Shaping a nanobody against a DUF3783 protein

An arginine projects from a helix of the target, a DUF3783 domain-containing protein from Spirochaetaceae, placing a positive charge beside a patch rich in serines and valines. The binder facing this patch is a nanobody. All structures and outcomes here are computed rather than measured, with effects on binding judged from models of the complex and the quality of their interfaces.

Target sequence: MLQELCILKGFSKEIADSAMSSLSEISGEETKTSFAPMTDSMQNRKVEDVLEDLFKGIPGEGKALTEGKRVVFMAVHSKERAVAIMRSVKSVSVNPHEIIFAMVTETALKWTVGHYIDHLAEEHEYMKTHNPAQDPDMKKV

Starting nanobody: QLQLVESGGGLVQAGGSMRLSCAASRNTATMVVGWHRQAPGKQRELVAKIVRTLPLYADSVKGRFTISRDNTKNTVYLQMNSLKVEDTAVYYCAAYDLRLNRTYWGQGTQVTVSS

A model of the two together, with the target as the first chain:
């Protein structure tokens, strides 16, 4: 069984649960994907430490960040799985082009969650003004 | 193949109400169904959609518009209340099949809100 993890910021539990339902409709039984809320206590922790805890089933402490800029942080095994998660989250979201999706990279593991989210937000705003066609869903309109 | 046919559009005074209907040629219960609109010179934008039983609305219409679905009639409705001149647009029904990653569109129905 392949284990995947997404950390979500800016999503209510209702929306996150709906996204997981949509993902399960298009996923095989050999893949288990967990959605965890990003919490305020995670921001000053390294990405690798937060992921280790969540993969062990240790939930984040503190208050879930359900408001503000929407970010989906994906620890997945392939780009194909990242695309499936993106489709599922976008299907239950308004203004999906404003959602920041990022696959976990080795570089990201040493950053704190908060610094990495700030970096992604800066890149996303730059890409929106200079190269909006990078969103796969933009090609289908 | 799926065909979507909108009805119910027309002319209405600001502050009025209107109900749009979208009839589907087959069952859409497993799809994300909704309404988009396009005003002259603007990009098409989401108005509302319903995912299983969860309705979602654009901020500009929250509290004024209500989306609903009757799966026994393969029909999706948009109840539009407290209409504004800014709501003037062609309204399109859409059905998104997540498994196929495919969106089906209707032909559109004109809604004109006069002051």
């Amino acid at each position: 069984m392949l284990q995947e993890l997404c950390i979500l910021k800016g999503f209510s539990k209702e929306i996150a649960d709906s996204a997981m339902s949509s993902l399960s409709e298009i996923s095989g039984e050999e893949t288990k994907t967990s959605f965890a809320p990003m919490t305020d206590s995670m921001q000053n922790r390294k990405v690798e430490d937060v992921l280790e805890d969540l993969f062990k089933g240790i939930p984040g402490e503190g208050k879930a960040l359900t408001e503000g800029k929407r970010v989906v942080f994906m620890a997945v095994h392939s780009k194909e799985r990242a695309v499936a998660i993106m489709r599922s989250v976008k299907s239950v979201s308004v203004n999906p082009h404003e959602i920041i999706f990022a696959m976990v990279t080795e570089t990201a593991l040493k950053w704190t969650v908060g610094h990495y989210i700030d970096h992604l937000a800066e890149e996303h705003e730059y890409m929106k003004t200079h190269n909006p066609a990078q969103d796969p869903d933009m090609k289908k309109v | 193949q799926l065909q979507l046919v909108e009805s119910g559009g027309g002319l209405v005074q600001a502050g009025g109400s209107m109900r749009l209907s979208c009839a589907a040629s087959r069952n859409t219960a497993t799809m994300v169904v909704g309404w988009h609109r396009q005003a002259p010179g603007k990009q098409r934008e989401l108005v509302a959609k319903i995912v299983r039983t969860l309705p979602l609305y654009a901020d500009s219409v929250k509290g004024r518009f209500t989306i609903s679905r009757d799966n026994t009639k393969n029909t999706v409705y948009l109840q539009m209340n407290s209409l504004k001149v800014e709501d003037t647009a062609v309204y399109y029904c859409a059905a998104y099949d997540l498994r196929l990653n495919r969106t089906y569109w209707g032909q559109g129905t004109q809604v004109t809100v006069s002051s």

Residues are numbered sequentially along each chain, without an antibody numbering scheme. At the start, the binder's CDR2 loop spans the target's helix from E14 to E25 and its segment from K90 to S93, while CDR3 rests against the arginine, target R87. Each variant is made from the best design so far, called the working design, and compared with it. All changes are in the binder.

What follows from changing V to Y at position 32 and K to L at position 49? V32 in CDR1 grazes target S91, while K49 in CDR2 hydrogen-bonds to the backbone of target K90, S91 and S93.

Prediction: The pair is expected to reduce affinity greatly, and no reliable binding pose emerges. A leucine side chain cannot donate hydrogen bonds, and the bulky tyrosine may crowd the interface, so either change could be responsible.

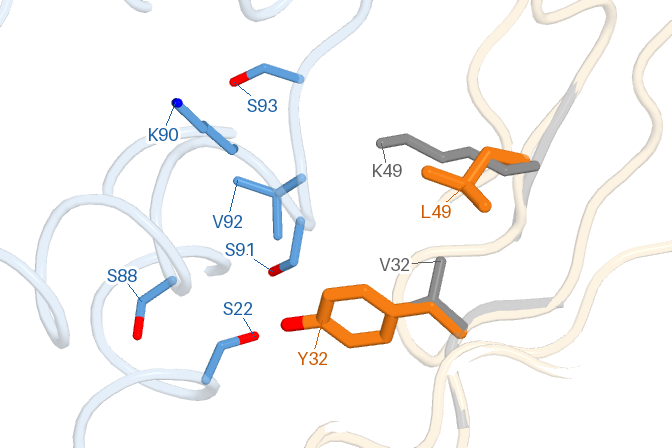
V to Y at position 32 and K to L at position 49, overlaid on the earlier pose near target S22 and K90 to S93, with old side chains gray, new ones orange and target residues blue. Dashes in these pictures mark polar contacts in a single prediction; only those that persist from model to model count as bonds in the text.

How does the design respond to T to K at position 53 and T to D at position 103? These threonines, in CDR2 and CDR3 respectively, have no consistent contact with the target.

Prediction: This variant is expected to enhance affinity, and it becomes the working design. Binder K53 still has no steady partner, and D103 only brushes target V141. The contacts do not explain the gain, and neither change can be credited alone.

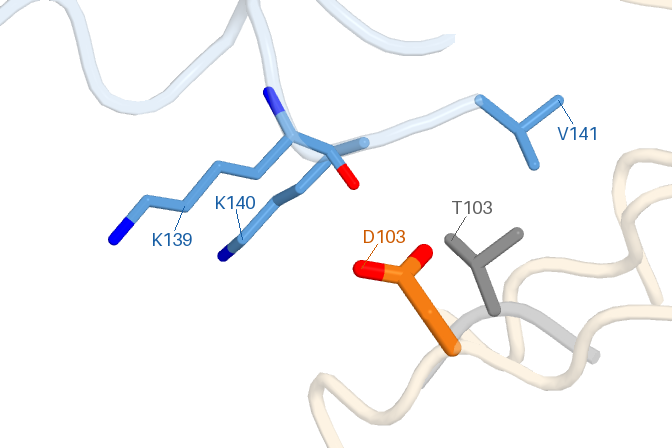
T to D at position 103, beside target K139, K140 and V141.

What about R to S at position 52? This CDR2 arginine hydrogen-bonds to target S18, including its backbone, and to S22. It also lies against target S21 and forms a salt bridge with target E25.

Prediction: Serine is expected to reduce affinity sharply, leaving the nanobody without a convincing placement. It is probably too short to reach the helix, and its hydroxyl cannot reproduce the spread of hydrogen bonds that arginine offers.

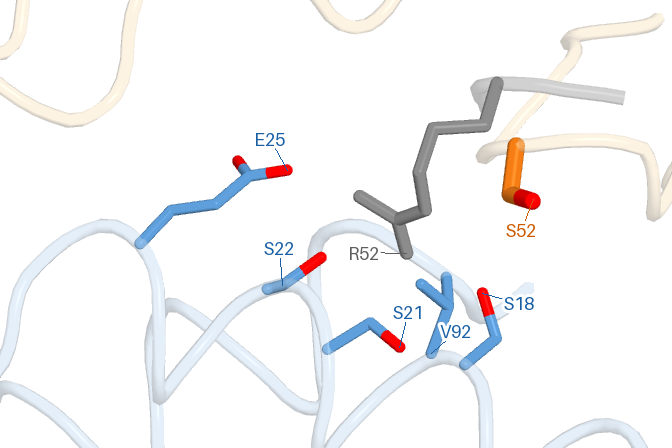
R to S at position 52, overlaid on the earlier pose near target S18, S21, S22 and E25.

What does N to D at position 101 do? This CDR3 asparagine rests against target R87 and hydrogen-bonds to target K140.

Prediction: The change is expected to enhance affinity greatly and is carried forward. Binder D101 stays against target R87 and now forms salt bridges with both R87 and K140. Aspartate has nearly the shape of asparagine, so the likely benefit is a negative charge between positive ones with no added bulk. Elsewhere, binder L98 trades its packing on target R87 for E25, and binder R52 loses its salt bridge to E25, which suggests that this bridge is dispensable.

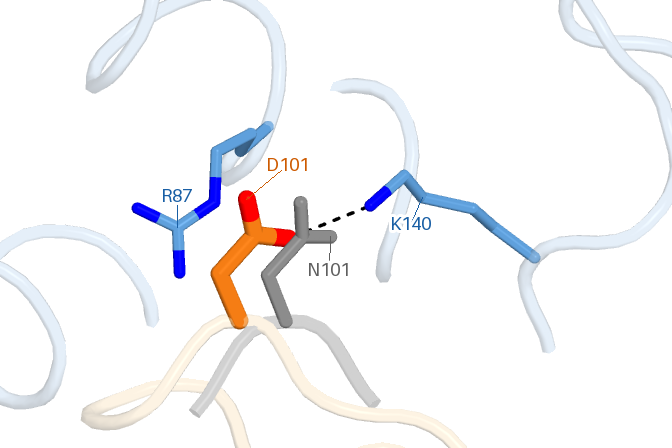
N to D at position 101, with target R87 and K140.

Where do R to Q at position 52 and L to Y at position 54 lead? In CDR2, R52 retains its contacts with target S18, S21 and S22, while L54 leans on target E14 and I15.

Prediction: Together they are expected to reduce affinity severely, and the modelled complex becomes uncertain. Glutamine has less reach than arginine, and tyrosine may fit poorly in the leucine's place, but their effects cannot be separated.

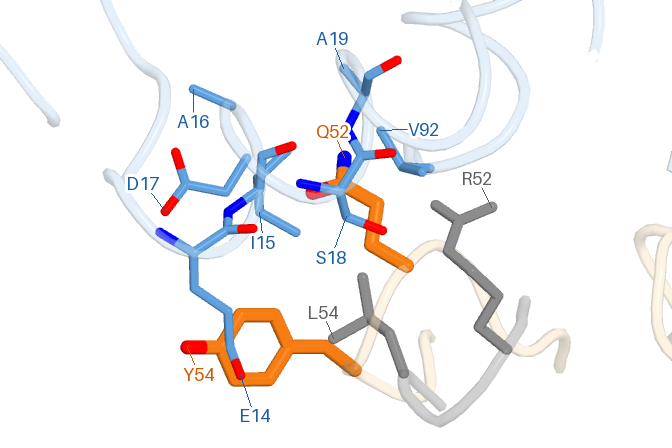
R to Q at position 52 and L to Y at position 54, overlaid on the earlier pose near target E14 to A19 and V92.

How do K to S at position 49 and A to W at position 94 fare? Binder K49 now hydrogen-bonds to the backbone of target K90, S93 and V141. A94 in CDR3 also touches target V141, the last residue of that chain.

Prediction: No dependable pose is found, and the variant is expected to reduce affinity greatly. Serine probably falls short of the backbone oxygens, while tryptophan may take up the space that the target's tail occupies.

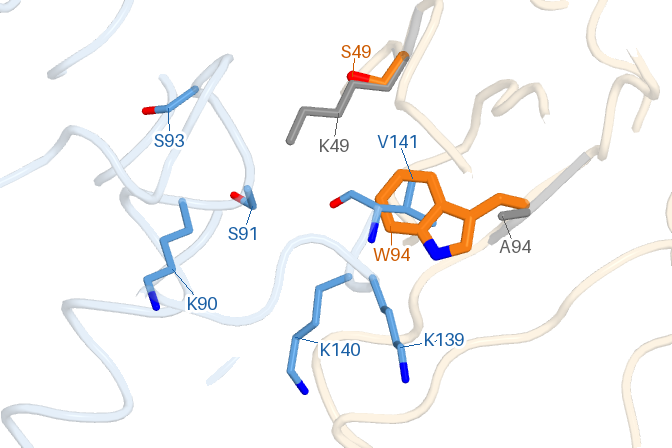
K to S at position 49 and A to W at position 94, overlaid on the earlier pose near target K90, S93 and V141.

What comes of V to M at position 33 and L to D at position 54? V33 in CDR1 makes no lasting target contact, whereas binder L54 covers target E14 and I15.

Prediction: This combination is expected to reduce affinity strongly, with no clear docking arrangement. Aspartate would remove a nonpolar contact and bring a like charge close to target E14. Methionine might also disturb the nanobody's own packing.

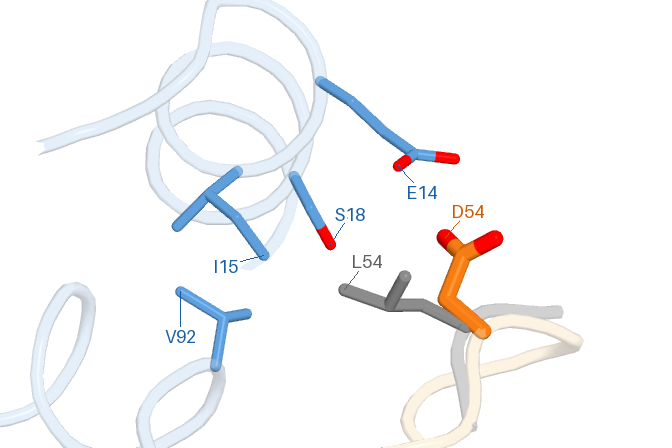
L to D at position 54, overlaid on the earlier pose near target E14, I15, S18 and V92.

What if the changes are Y to W at position 57 and Y to Q at position 96? Y57 in CDR2 skims target V94. Y96 in CDR3 hydrogen-bonds to target R87 and lies against target K140 and V141.

Prediction: The two are expected to reduce affinity greatly, and the resulting pose is unreliable. Losing the ring that supports the target's tail is a plausible cause, although the tryptophan may contribute.

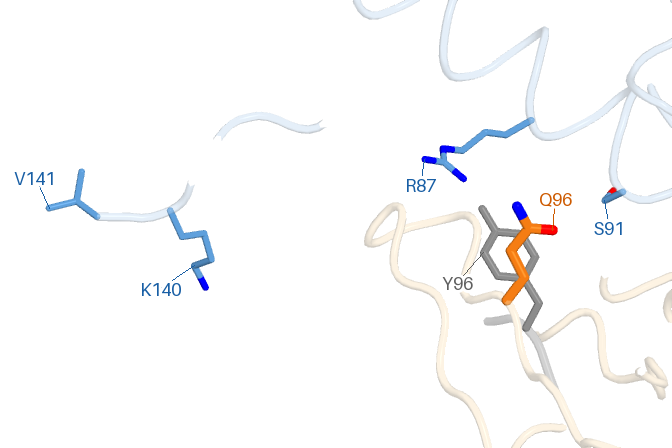
Y to Q at position 96, with target R87, S91, K140 and V141.

What happens with D to L at position 103? The binder's aspartate has only a glancing contact with target V141.

Prediction: Affinity is expected to stay about the same, and the working design keeps D103. The leucine finds no steady partner, and binder Y96 loses its packing on target V141. A negative charge at position 103 appears unnecessary at this stage.

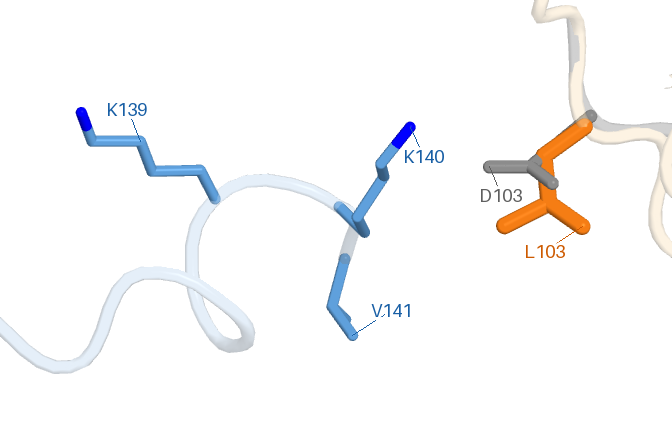
D to L at position 103, beside target K139, K140 and V141.

How about R to K at position 52 with L to A at position 56? Binder R52 hydrogen-bonds to target S18 and S22, and L56, also in CDR2, sits against target V92 and S93.

Prediction: Although the positive charge is preserved, the variant is expected to reduce affinity sharply and has no credible pose. Lysine lacks arginine's broad, flat hydrogen-bonding group, and alanine offers less nonpolar surface than leucine. Either loss could matter.

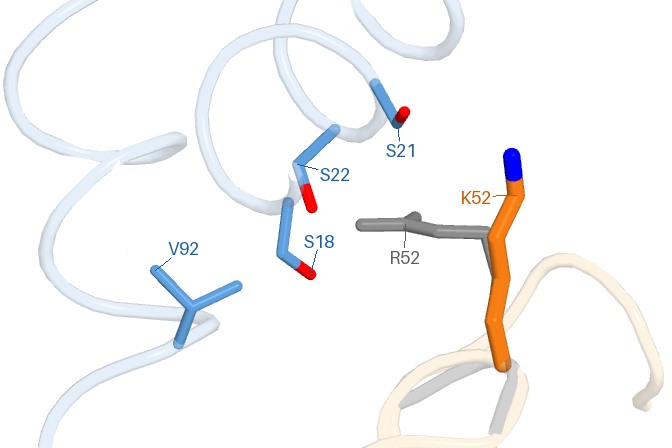
R to K at position 52, overlaid on the earlier pose near target S18, S21, S22 and V92.

What is the effect of L to V at position 56 and Y to F at position 96? Binder L56 contacts target V92 and S93, while binder Y96 links target R87 with K140 and V141.

Prediction: These conservative changes are expected to reduce affinity greatly, and the nanobody cannot be placed with confidence. Valine is shorter than leucine, and phenylalanine lacks the hydroxyl that presumably bonds to target R87. Close chemical resemblance seems insufficient for at least one of them.

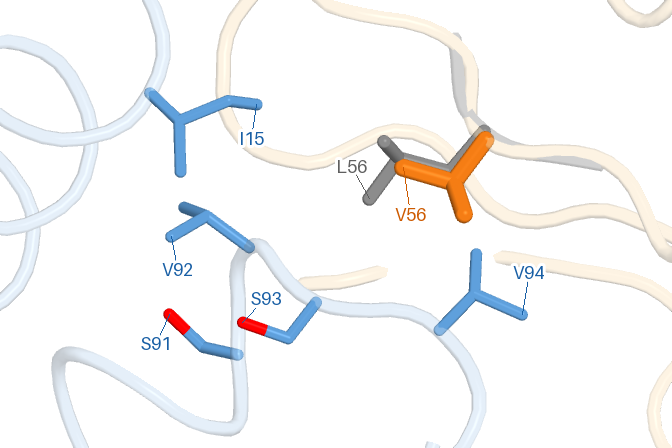
L to V at position 56, overlaid on the earlier pose near target I15 and S91 to V94.

How does A to F at position 94 play out? The binder's alanine sets its methyl group against target V141.

Prediction: Phenylalanine is expected to reduce affinity, so alanine stays. The complex still forms in the model, but binder F94 has no stable target contact. Binder R52 regains its salt bridge to target E25, and binder L98 shifts its packing from target E25 back to R87. The ring may be too large to sit beside the target's tail.

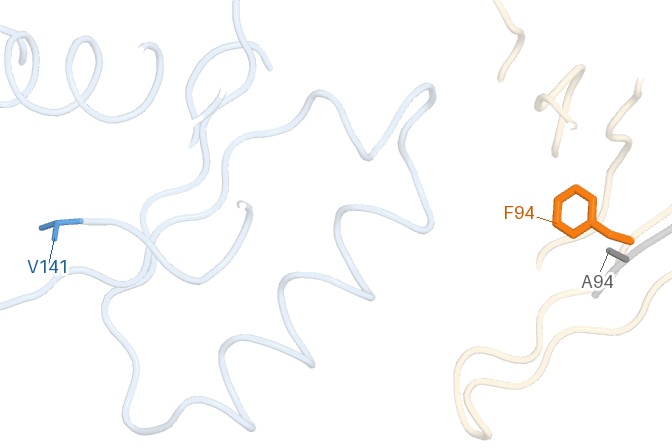
A to F at position 94, with target V141.

What results from K to Y at position 49 and R to Q at position 52? Binder K49 bonds to the backbone of target K90, S93 and V141, and binder R52 engages target S18, S21 and S22.

Prediction: The variant is expected to reduce affinity severely, with no trustworthy binding mode. It replaces both long, positive hydrogen-bond donors, probably loosening CDR2 on both sides of the site.

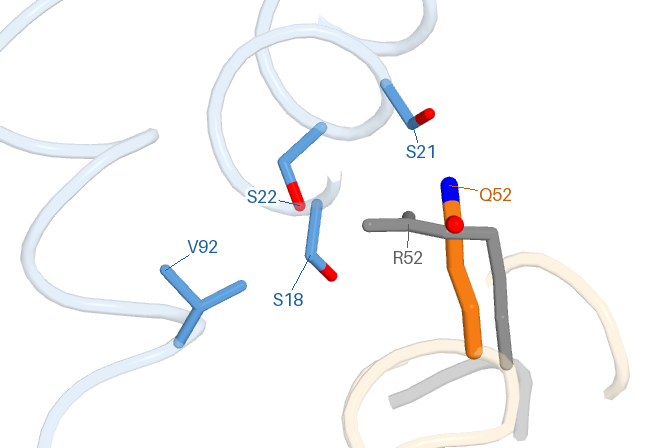
R to Q at position 52, overlaid on the earlier pose near target S18, S21, S22 and V92.

What do L to Y at position 98 and D to I at position 101 bring? L98 in CDR3 nestles against target S22, E25 and I26, and its backbone hydrogen-bonds to target R87. Binder D101 pairs with target R87 and K140.

Prediction: They are expected to reduce affinity greatly, and no well-defined complex emerges. Isoleucine cannot form salt bridges, and tyrosine may crowd the helix, though the share of each is unknown.

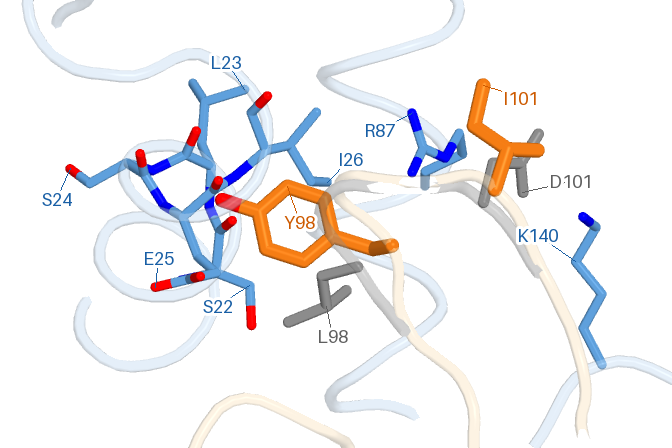
L to Y at position 98 and D to I at position 101, overlaid on the earlier pose near target S22 to I26, R87 and K140.

How does R to F at position 52 compare? The binder's arginine lies along target S21 while hydrogen-bonding to target S18 and S22.

Prediction: This change alone is expected to reduce affinity strongly, leaving the pose in doubt. Phenylalanine supplies bulk without side-chain hydrogen bonds. Taken with the other replacements here, it suggests that the target's serines favor arginine's combination of reach and polar geometry.

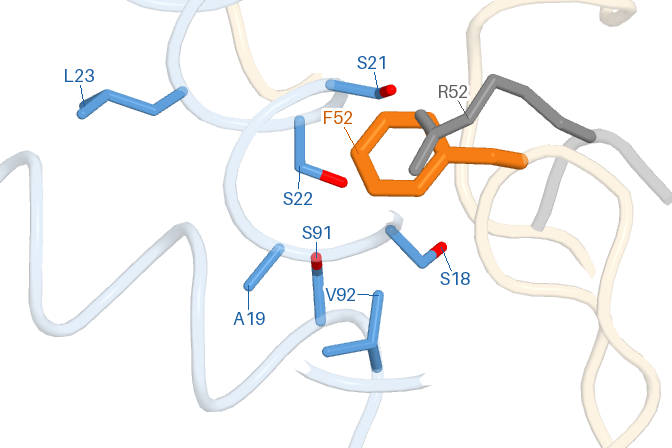
R to F at position 52, overlaid on the earlier pose near target S18, S21, S22, S91 and V92.

What follows from D to F at position 101 and D to E at position 103? Binder D101 forms salt bridges with target R87 and K140, while binder D103 lightly touches target V141.

Prediction: The pair is expected to reduce affinity greatly and yields no reliable pose. Loss of the salt bridges is the likelier cause, since position 103 tolerates leucine, but the glutamate is not tested alone.

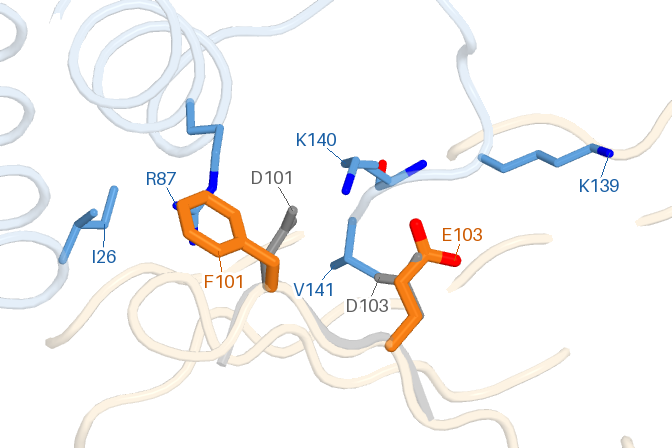
D to F at position 101 and D to E at position 103, overlaid on the earlier pose near target I26, R87 and K139 to V141.

The best design overall carries T to K at position 53, N to D at position 101 and T to D at position 103. Its interface is modelled with confidence, and these changes together are expected to enhance affinity greatly over the start.

Final nanobody: QLQLVESGGGLVQAGGSMRLSCAASRNTATMVVGWHRQAPGKQRELVAKIVRKLPLYADSVKGRFTISRDNTKNTVYLQMNSLKVEDTAVYYCAAYDLRLDRDYWGQGTQVTVSS

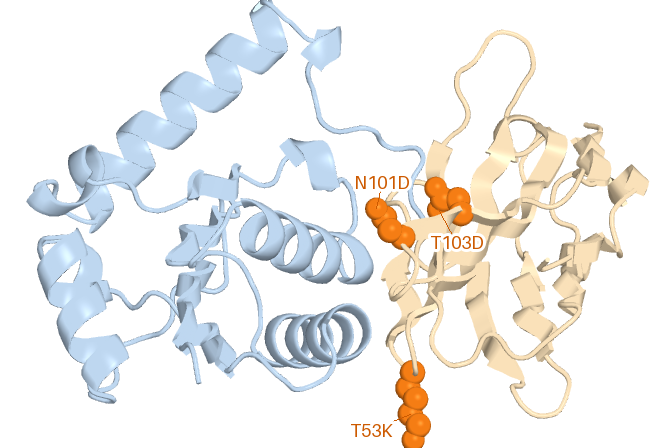
The whole final complex, with the target pale blue, the binder pale orange and the side chains that differ from the start as orange spheres.

Against this target, the predictions favor an aspartate at binder position 101, pairing with target R87 and K140. In CDR2 they favor arginine at 52 for target S18 and S22, and lysine at 49 for the backbone of target K90, S93 and V141. Nonpolar binder residues surround these polar contacts: V51 and L56 on target V92, L54 on target E14 and I15, and L98 on target S22, E25 and I26. The target's tail appears best suited by a small residue at binder position 94 and a tyrosine at 96, which also bonds to target R87. The evidence is most direct for positions 52, 94 and 101, since 49, 54, 56, 96 and 98 change only in pairs and 51 is never varied.

The predictions leave some freedom at binder position 103. They argue against replacing the binder's R52 or K49, adding bulk at 94, trimming L56 or Y96, or putting a hydrophobic side chain at 101, between the target's positive charges.